User: How does this starting nanobody sit on its target, a PIN domain-containing protein from Bacteroidota?

Target: MTYKTVFVDSDIILDMMLERDPFNKFSKMLFQEAKTKSFAIYTSALVFANLHYLIAKYFDRNIAKEQLRVLSKLITIISFDEEHVKLALSSEHVDFEDTVQYQIANKNNCDLIITRNTKHYKRFDIPVLTAEQFLRQL

Starting nanobody: QLQLVESGGGLVQAGGSMRLSCAASGSIANQNVGWHRQAPGKQRELVAAIVFGVPISDDSVKGRFTISRDNTKNTVYLQMNSLKVEDTAVYYCARFRFLIFYIAYWGQGTQVTVSS

Backbone model:
């Protein structure tokens, strides 16, 4: 199965940005391989807002903005709206944010969700892999 | 300790071209490297970079500037075409991390002056 549009969650991006070993190398490889292997990396506008909050909280707002400006040139940011939120609120899935991310990925026809915590997405009807698992299938 | 030495700056007329070079004292393979510039009275701003092997550039120079790297010579290049007066600045080579700890090694800079 060849995946063309892969959605990454905050942890995949943070592994790269914070150099969190051993996951860091797989996140970096994901971005390096995207052009040569003909797949696109997507994430949500919600992830960007959360990343700004986290980086600004521990460092400063200017560093957060600069780092996110660089990231925005490597990744496709997809929008979300009221419908994604309403679907997540009506879901029986306990993790609200994971459900919002699923709805965003699904509405934008992403082929795959890449996450460290595949169990959180097990009930959803989209394929889910870790970055390592995905890279090994290339 | 990594050292970065920029060269290739100088005076050029608007519309002209110039190539900047940045020699590193050590390996820059698999490193995030790039060029920033600082115009008088302005803050230093990103011009172009290679991040995880992917070249990126600021919108103000998109289509005009091209960054490249020769890992065997530990040298980073910035090819600048269709230069404008607003490109006048001191250009700095940098090695940096895509991290919360923004740790950069900077060169001393090279002046680029674009005359009308």
């Amino acid at each position: 199965m060849t995946y063309k549009t892969v959605f990454v969650d905050s942890d995949i991006i943070l592994d790269m940005m914070l150099e969190r070993d051993p996951f860091n190398k797989f996140s970096k490889m994901l971005f390096q391989e995207a052009k040569t292997k003909s797949f696109a990396i997507y994430t949500s506008a919600l992830v960007f807002a959360n990343l700004h909050y986290l980086i600004a909280k521990y460092f400063d707002r200017n560093i957060a903005k600069e780092q996110l400006r660089v990231l925005s040139k490597l990744i496709t940011i997809i929008s979300f709206d009221e419908e994604h939120v309403k679907l997540a609120l009506s879901s029986e899935h306990v993790d609200f944010e994971d459900t919002v991310q699923y709805q965003i990925a699904n509405k934008n026809n992403c082929d795959l969700i890449i996450t460290r915590n595949t169990k959180h997405y097990k009930r959803f009807d989209i394929p889910v892999l870790t970055a390592e698992q995905f890279l090994r299938q290339l | 300790q990594l050292q970065l030495v920029e060269s290739g700056g100088g005076l050029v007329q608007a519309g002209g071209s110039m190539r900047l070079s940045c020699a590193a004292s050590g390996s820059i393979a698999n490193q995030n490297v790039g060029w920033h510039r600082q115009a008088p009275g302005k803050q230093r701003e990103l011009v172009a970079a290679i991040v995880f092997g992917v070249p990126i550039s600021d919108d103000s120079v998109k289509g005009r500037f091209t960054i490249s790297r020769d890992n065997t010579k530990n040298t980073v290049y910035l090819q600048m075409n269709s230069l404008k007066v607003e490109d006048t600045a001191v250009y700095y080579c940098a090695r940096f991390r895509f991290l919360i700890f923004y740790i950069a090694y900077w060169g001393q800079g090279t002046q680029v002056t674009v005359s009308s």

Reply: Structures and outcomes here are all computed predictions, with nothing measured in a lab. Numbering is sequential along each chain, not by an antibody scheme.

In the binder's CDR2, Val51, Val54 and Ile56 cover a target helix bearing Val70, Lys73 and Leu74, while Phe52 meets target Met16 and Lys28. In CDR3, Phe98, Leu99 and Ile100 occupy a hydrophobic patch including target Met17, Leu18 and Phe59. Salt bridges join binder Arg97 to target Glu19 and binder Asp59 to target Lys73.

User: What do V54E, R97G and I100L do together?

Reply: This variant is a far poorer predicted binder than the start. The original residues meet target Leu74 (Val54), Glu19 (Arg97), and Leu18 and Phe59 (Ile100). The variant has no reliable pose, and no single substitution can be blamed.

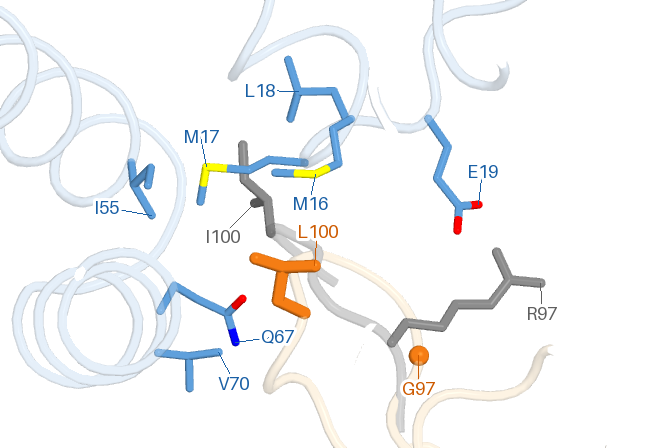
R97G and I100L laid onto the earlier pose near target Met17, Leu18 and Glu19, with old side chains gray, new ones orange and target residues blue. Dashes in these pictures mark polar contacts in a single prediction; some don't hold up in repeat predictions, and the text doesn't count them.

User: And V51Y, in CDR2?

Reply: It is strongly disfavored by the calculation. Binder Val51 nestles against target Val70 and Leu74. Tyrosine may be too bulky for that space, though the variant cannot be placed well enough to tell.

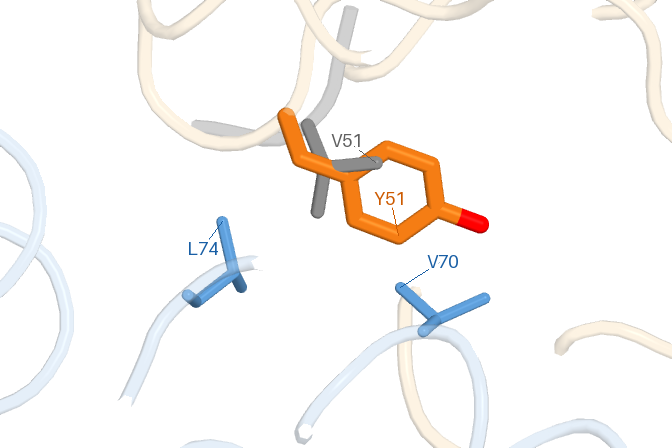
V51Y beside target Val70 and Leu74.

User: What about R97G alone?

Reply: It underperforms in silico. Glycine cannot keep the CDR3 arginine's salt bridge to target Glu19, and it makes the loop more flexible. Either could matter in this design, but no dependable pose emerges.

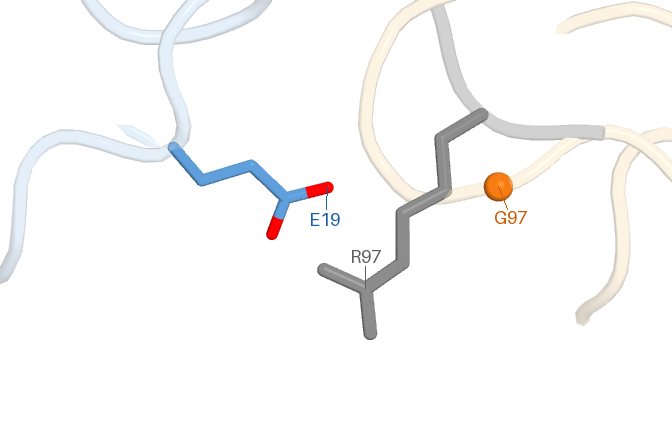
R97G beside target Glu19.

User: And I100L alone?

Reply: Predicted binding is about the same, so the start remains the running best. Binder Ile100 touches target Leu18 and Phe59, whereas leucine keeps only Leu18. The Phe59 contact therefore looks dispensable here.

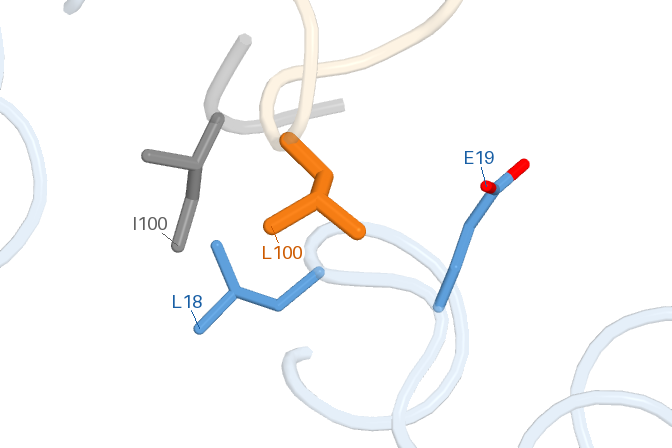
I100L near target Leu18 and Glu19, with the old binder laid onto the new pose.

User: What does N30G do in CDR1?

Reply: It leaves expected affinity essentially unchanged and is not kept. Neither asparagine nor glycine makes a lasting target contact there.

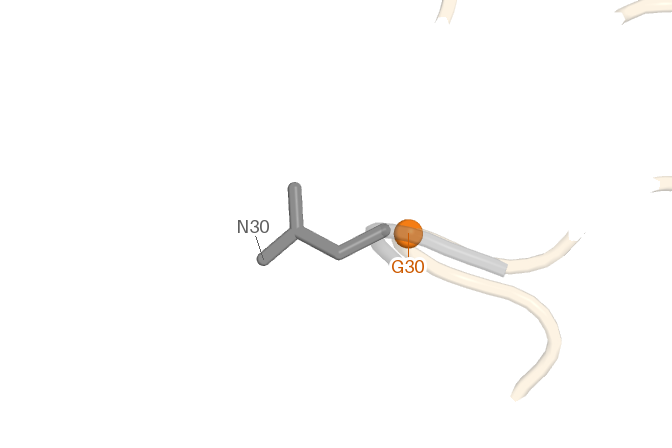
N30G, with no target residue near enough to draw.

User: How does I56L fare?

Reply: It is expected to reduce affinity. Binder Ile56 lies against target Val70 and Lys73. Leucine is similarly hydrophobic but branches farther from the backbone, so shape may matter, although the variant's placement is uncertain.

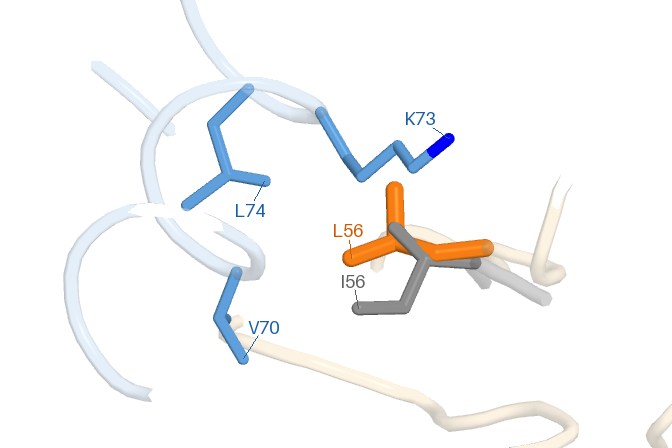
I56L beside target Val70, Lys73 and Leu74.

User: What about L99A, in CDR3?

Reply: The calculation has no real preference, so leucine stays. Binder Leu99 contacts target Met17 and Leu18 and makes a backbone hydrogen bond to Gln67, while alanine meets Glu19 instead. Binder Ile100 gains a backbone-to-backbone hydrogen bond with target Met17 and a contact with Tyr58, which may compensate.

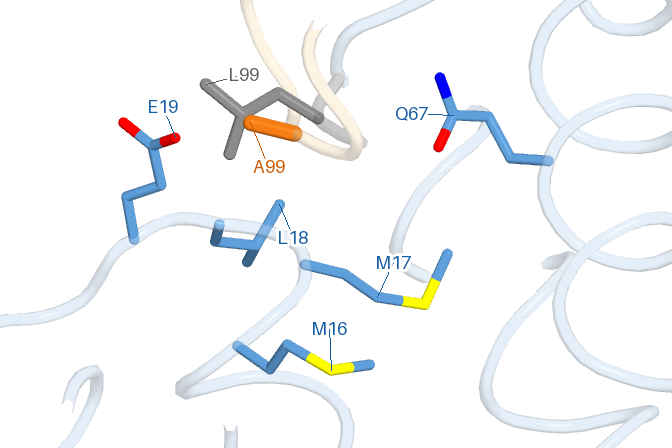
L99A among target Met17, Leu18, Glu19 and Gln67.

User: And N30G, R97G and I100L combined?

Reply: That is a poorer predicted binder. No trustworthy pose shows what becomes of the contacts with target Glu19, Leu18 and Phe59. Since N30G and I100L are each neutral and R97G alone is harmful, losing the arginine is the likeliest cause.

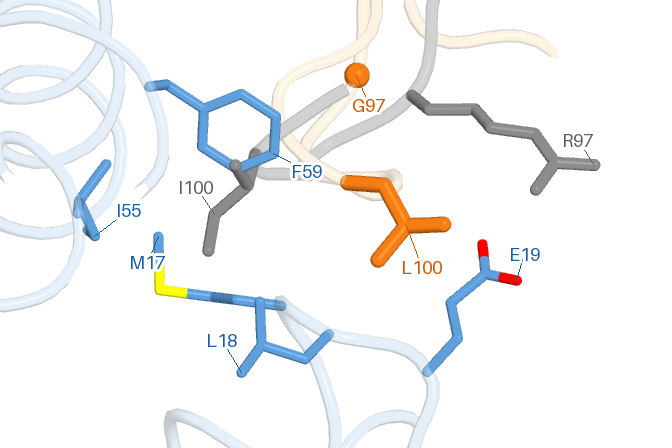
R97G and I100L near target Leu18, Glu19 and Phe59.

User: What happens with S57Y, F98M and I100F?

Reply: The combination is disfavored by the calculation. Binder Ser57 only grazes target Lys73, Phe98 sits among target Met16, Met17, Val70 and Leu71, and Ile100 meets target Leu18 and Phe59. The added rings might crowd the interface, but without a settled pose the cause stays open.

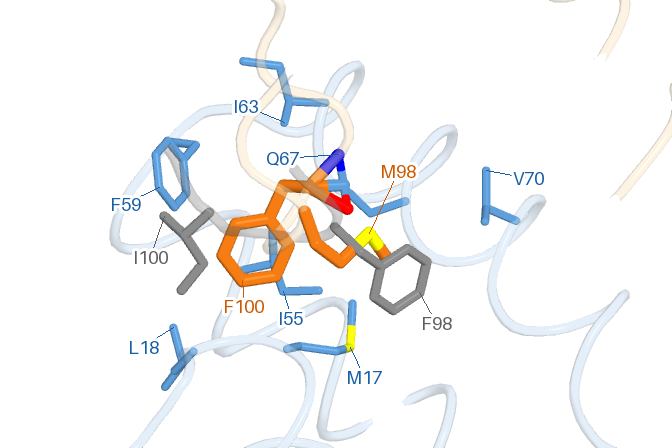
F98M and I100F near target Met17, Leu18, Phe59 and Val70.

User: How about S57G?

Reply: It performs much like the start in silico and is not carried forward. Serine and glycine both just brush target Lys73, suggesting that this CDR2 hydroxyl contributes little.

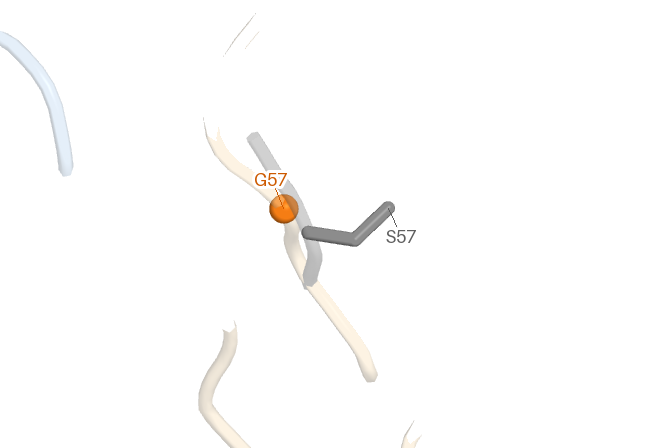
S57G, with no target residue within drawing range.

User: And I100G?

Reply: Expected affinity hardly moves, so the start is still the running best. Glycine gives up the packing against target Leu18 and scarcely reaches Phe59. In this pose, binder position 100 seems not to need a large side chain.

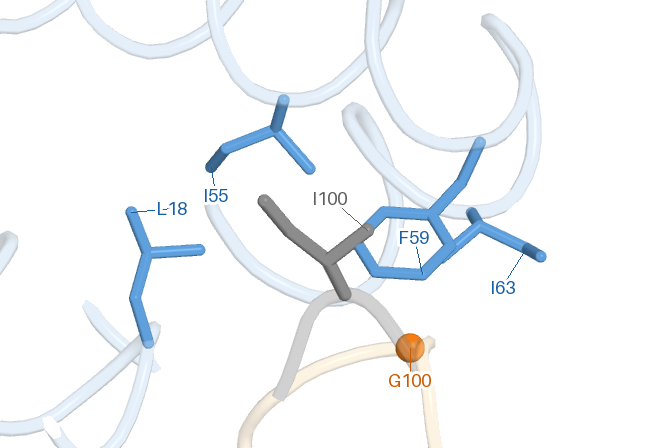
I100G near target Leu18, Ile55, Phe59 and Ile63.

User: What do V54E, F98G and I103E do?

Reply: This variant is a better predicted binder and becomes the running best. Binder Glu54 keeps the contact with target Leu74 and adds a salt bridge to Lys35, making use of both its carbon chain and its charge. Binder Gly98 only skims target Met16, Met17 and Glu19, giving up the ring's packing, and position 103 has no steady contact before or after.

The pose shifts, perhaps because removing the ring lets CDR3 resettle. Binder framework Leu46 gains packing and a backbone hydrogen bond with target Glu66, binder Phe52 reaches target Phe31, and binder Leu99 leaves target Leu18. No one substitution can take the credit.

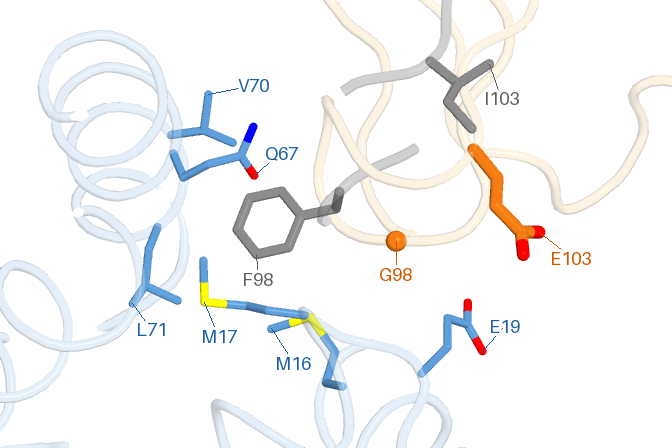
F98G and I103E, with target Met16, Met17, Glu19 and Val70.

User: From there, what about E54S, S57T and G98Q?

Reply: It underperforms by a wide margin in silico. Binder Ser54 loses the salt bridge to target Lys35 and hardly reaches Leu74. Thr57 retains serine's backbone hydrogen bond to target Lys73, and Gln98 gains a hydrogen bond to target Glu19. Binder Tyr102 picks up target Phe59, but binder Leu46 and Ile100 both leave target Glu66. The losses plausibly outweigh the gains, though the substitutions cannot be separated.

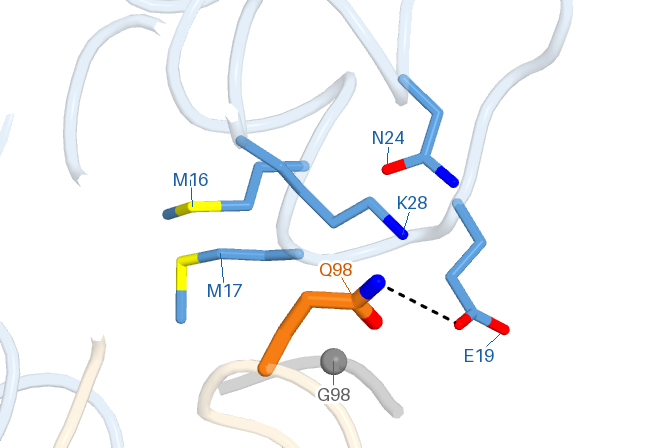
G98Q near target Met16, Met17, Glu19 and Lys28.

User: How does R97G fare on this running best?

Reply: It outperforms it in silico and is carried forward. In the shifted pose, binder Arg97 rests against target Glu19 without a salt bridge and makes a backbone hydrogen bond to target Lys28. Glycine only brushes Glu19, so the contacts do not explain the gain. With no salt bridge left to lose, a substitution that hurts the starting design may now let the loop relax.

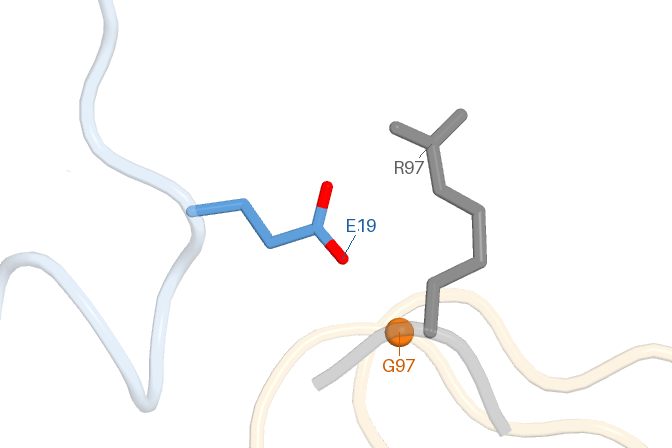
R97G next to target Glu19.

User: What about F52N, L99N and I100V?

Reply: They are expected to reduce affinity sharply. In the running best, binder Phe52 contacts target Met16, Lys28, Phe31 and Gln32. Binder Leu99 lies among target Met16, Met17, Gln67, Val70 and Leu71, largely where Phe98 sits in the start, and Ile100 meets target Glu66, Gln67 and Val70. Polar asparagines probably suit these mostly oily sites badly, but the variant has no reliable pose and the changes come together.

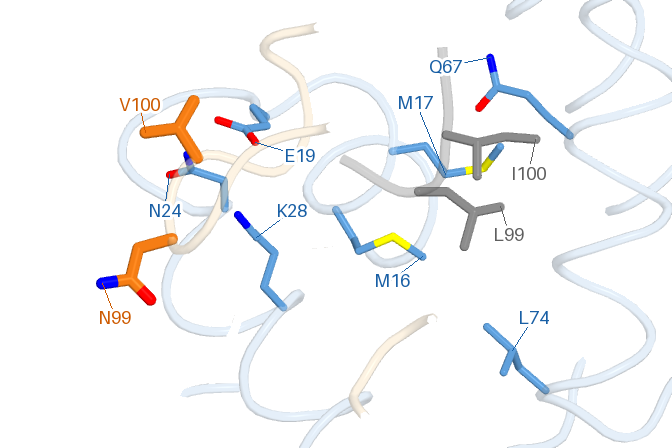
L99N and I100V laid onto the earlier pose, near target Met16, Met17 and Gln67.

User: And F96W, I100G and F101G?

Reply: The calculation heavily disfavors them. Binder Phe96 has no steady target contact, while Ile100 and Phe101 together cover target Phe59, Ile63, Glu66, Gln67 and Val70. Two glycines would strip away that packing, and tryptophan might disturb the loop, though the variant's placement is unresolved. The tolerance for I100G in the starting pose need not hold here.

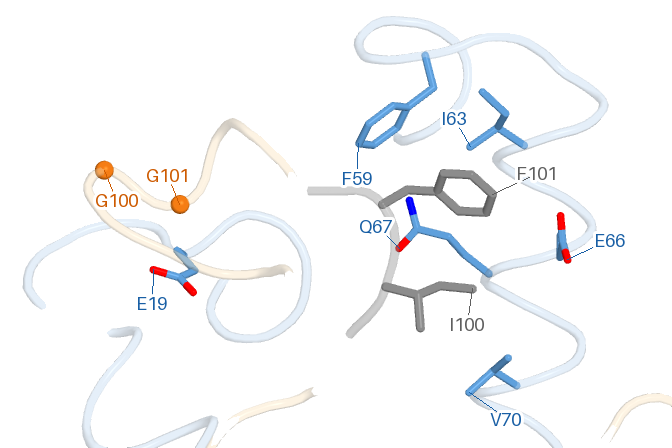
I100G and F101G laid onto the earlier pose, near target Phe59, Ile63, Glu66 and Val70.

User: What does Y102L do?

Reply: It makes a much poorer predicted binder. This CDR3 tyrosine hydrogen-bonds to the backbone of target Leu18 and lies against Leu18, Glu19 and Phe59. Leucine still touches Leu18 and Phe59 but loses the hydrogen bond and Glu19, suggesting that hydrophobic contact alone is not enough.

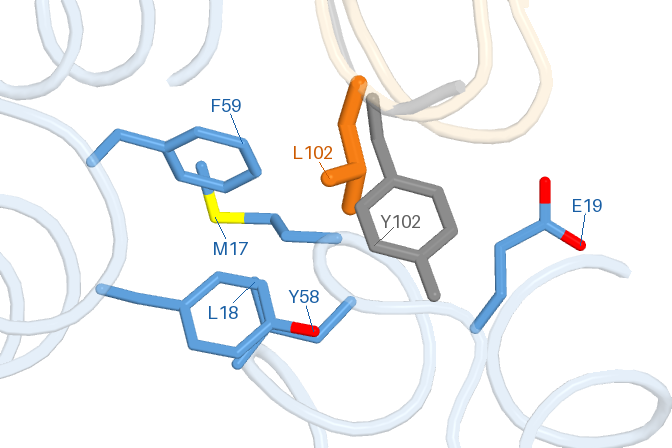
Y102L beside target Leu18, Glu19 and Phe59.

User: And I56L on the current running best?

Reply: It underperforms in silico here too. Leucine keeps target Lys73 but loses Val70, and binder Glu54 loses its contact with target Leu74. Isoleucine's branching appears to fit this helix better in both poses.

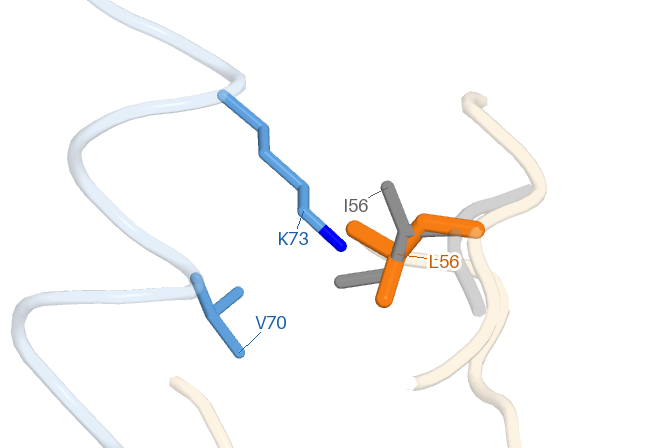
I56L beside target Val70 and Lys73.

User: Which design is best overall?

Reply: The one carrying V54E, R97G, F98G and I103E. It is a far better predicted binder than the start, though its modelled interface is only moderately confident.

Final nanobody: QLQLVESGGGLVQAGGSMRLSCAASGSIANQNVGWHRQAPGKQRELVAAIVFGEPISDDSVKGRFTISRDNTKNTVYLQMNSLKVEDTAVYYCARFGGLIFYEAYWGQGTQVTVSS

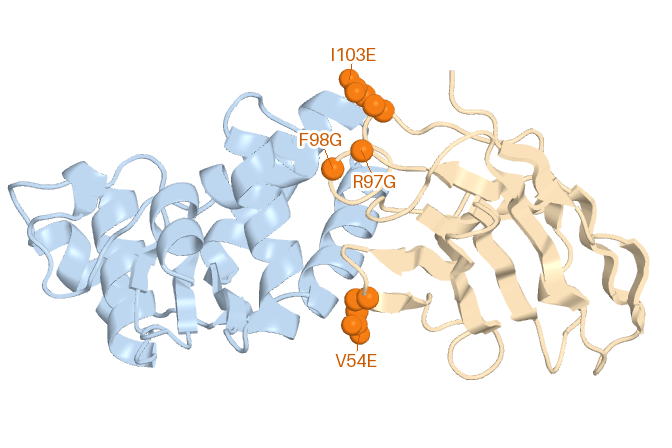
The whole final complex, with the target pale blue, the binder pale orange and side chains that differ from the start as orange spheres.

User: What does this target want from a binder?

Reply: The predictions favor close-fitting hydrophobic side chains supported by a few polar contacts. In CDR2, that means a small Val51 and a beta-branched Ile56 against target Val70, an aromatic Phe52 by target Met16 and Phe31, and an acidic Glu54 facing target Lys35. In CDR3, Leu99, Ile100 and Phe101 cover the target surface around Met17, Val70 and Phe59, while Tyr102 supplies a ring and a hydrogen bond to target Leu18. Binder Leu46, Ser57 and Gly98 add backbone hydrogen bonds to target Glu66, Lys73 and Glu19, respectively.

In this pose, support for binder positions 52, 54 and 98 to 101 rests on contacts and combined substitutions. Glycine at 97 is favored as a single change, but only in the shifted pose, where arginine has no salt bridge. The predictions argue against tyrosine at 51, tested only in the starting design, against leucine at 56 or 102, and, less certainly, against making the hydrophobic contact residues polar or trimming them to glycine.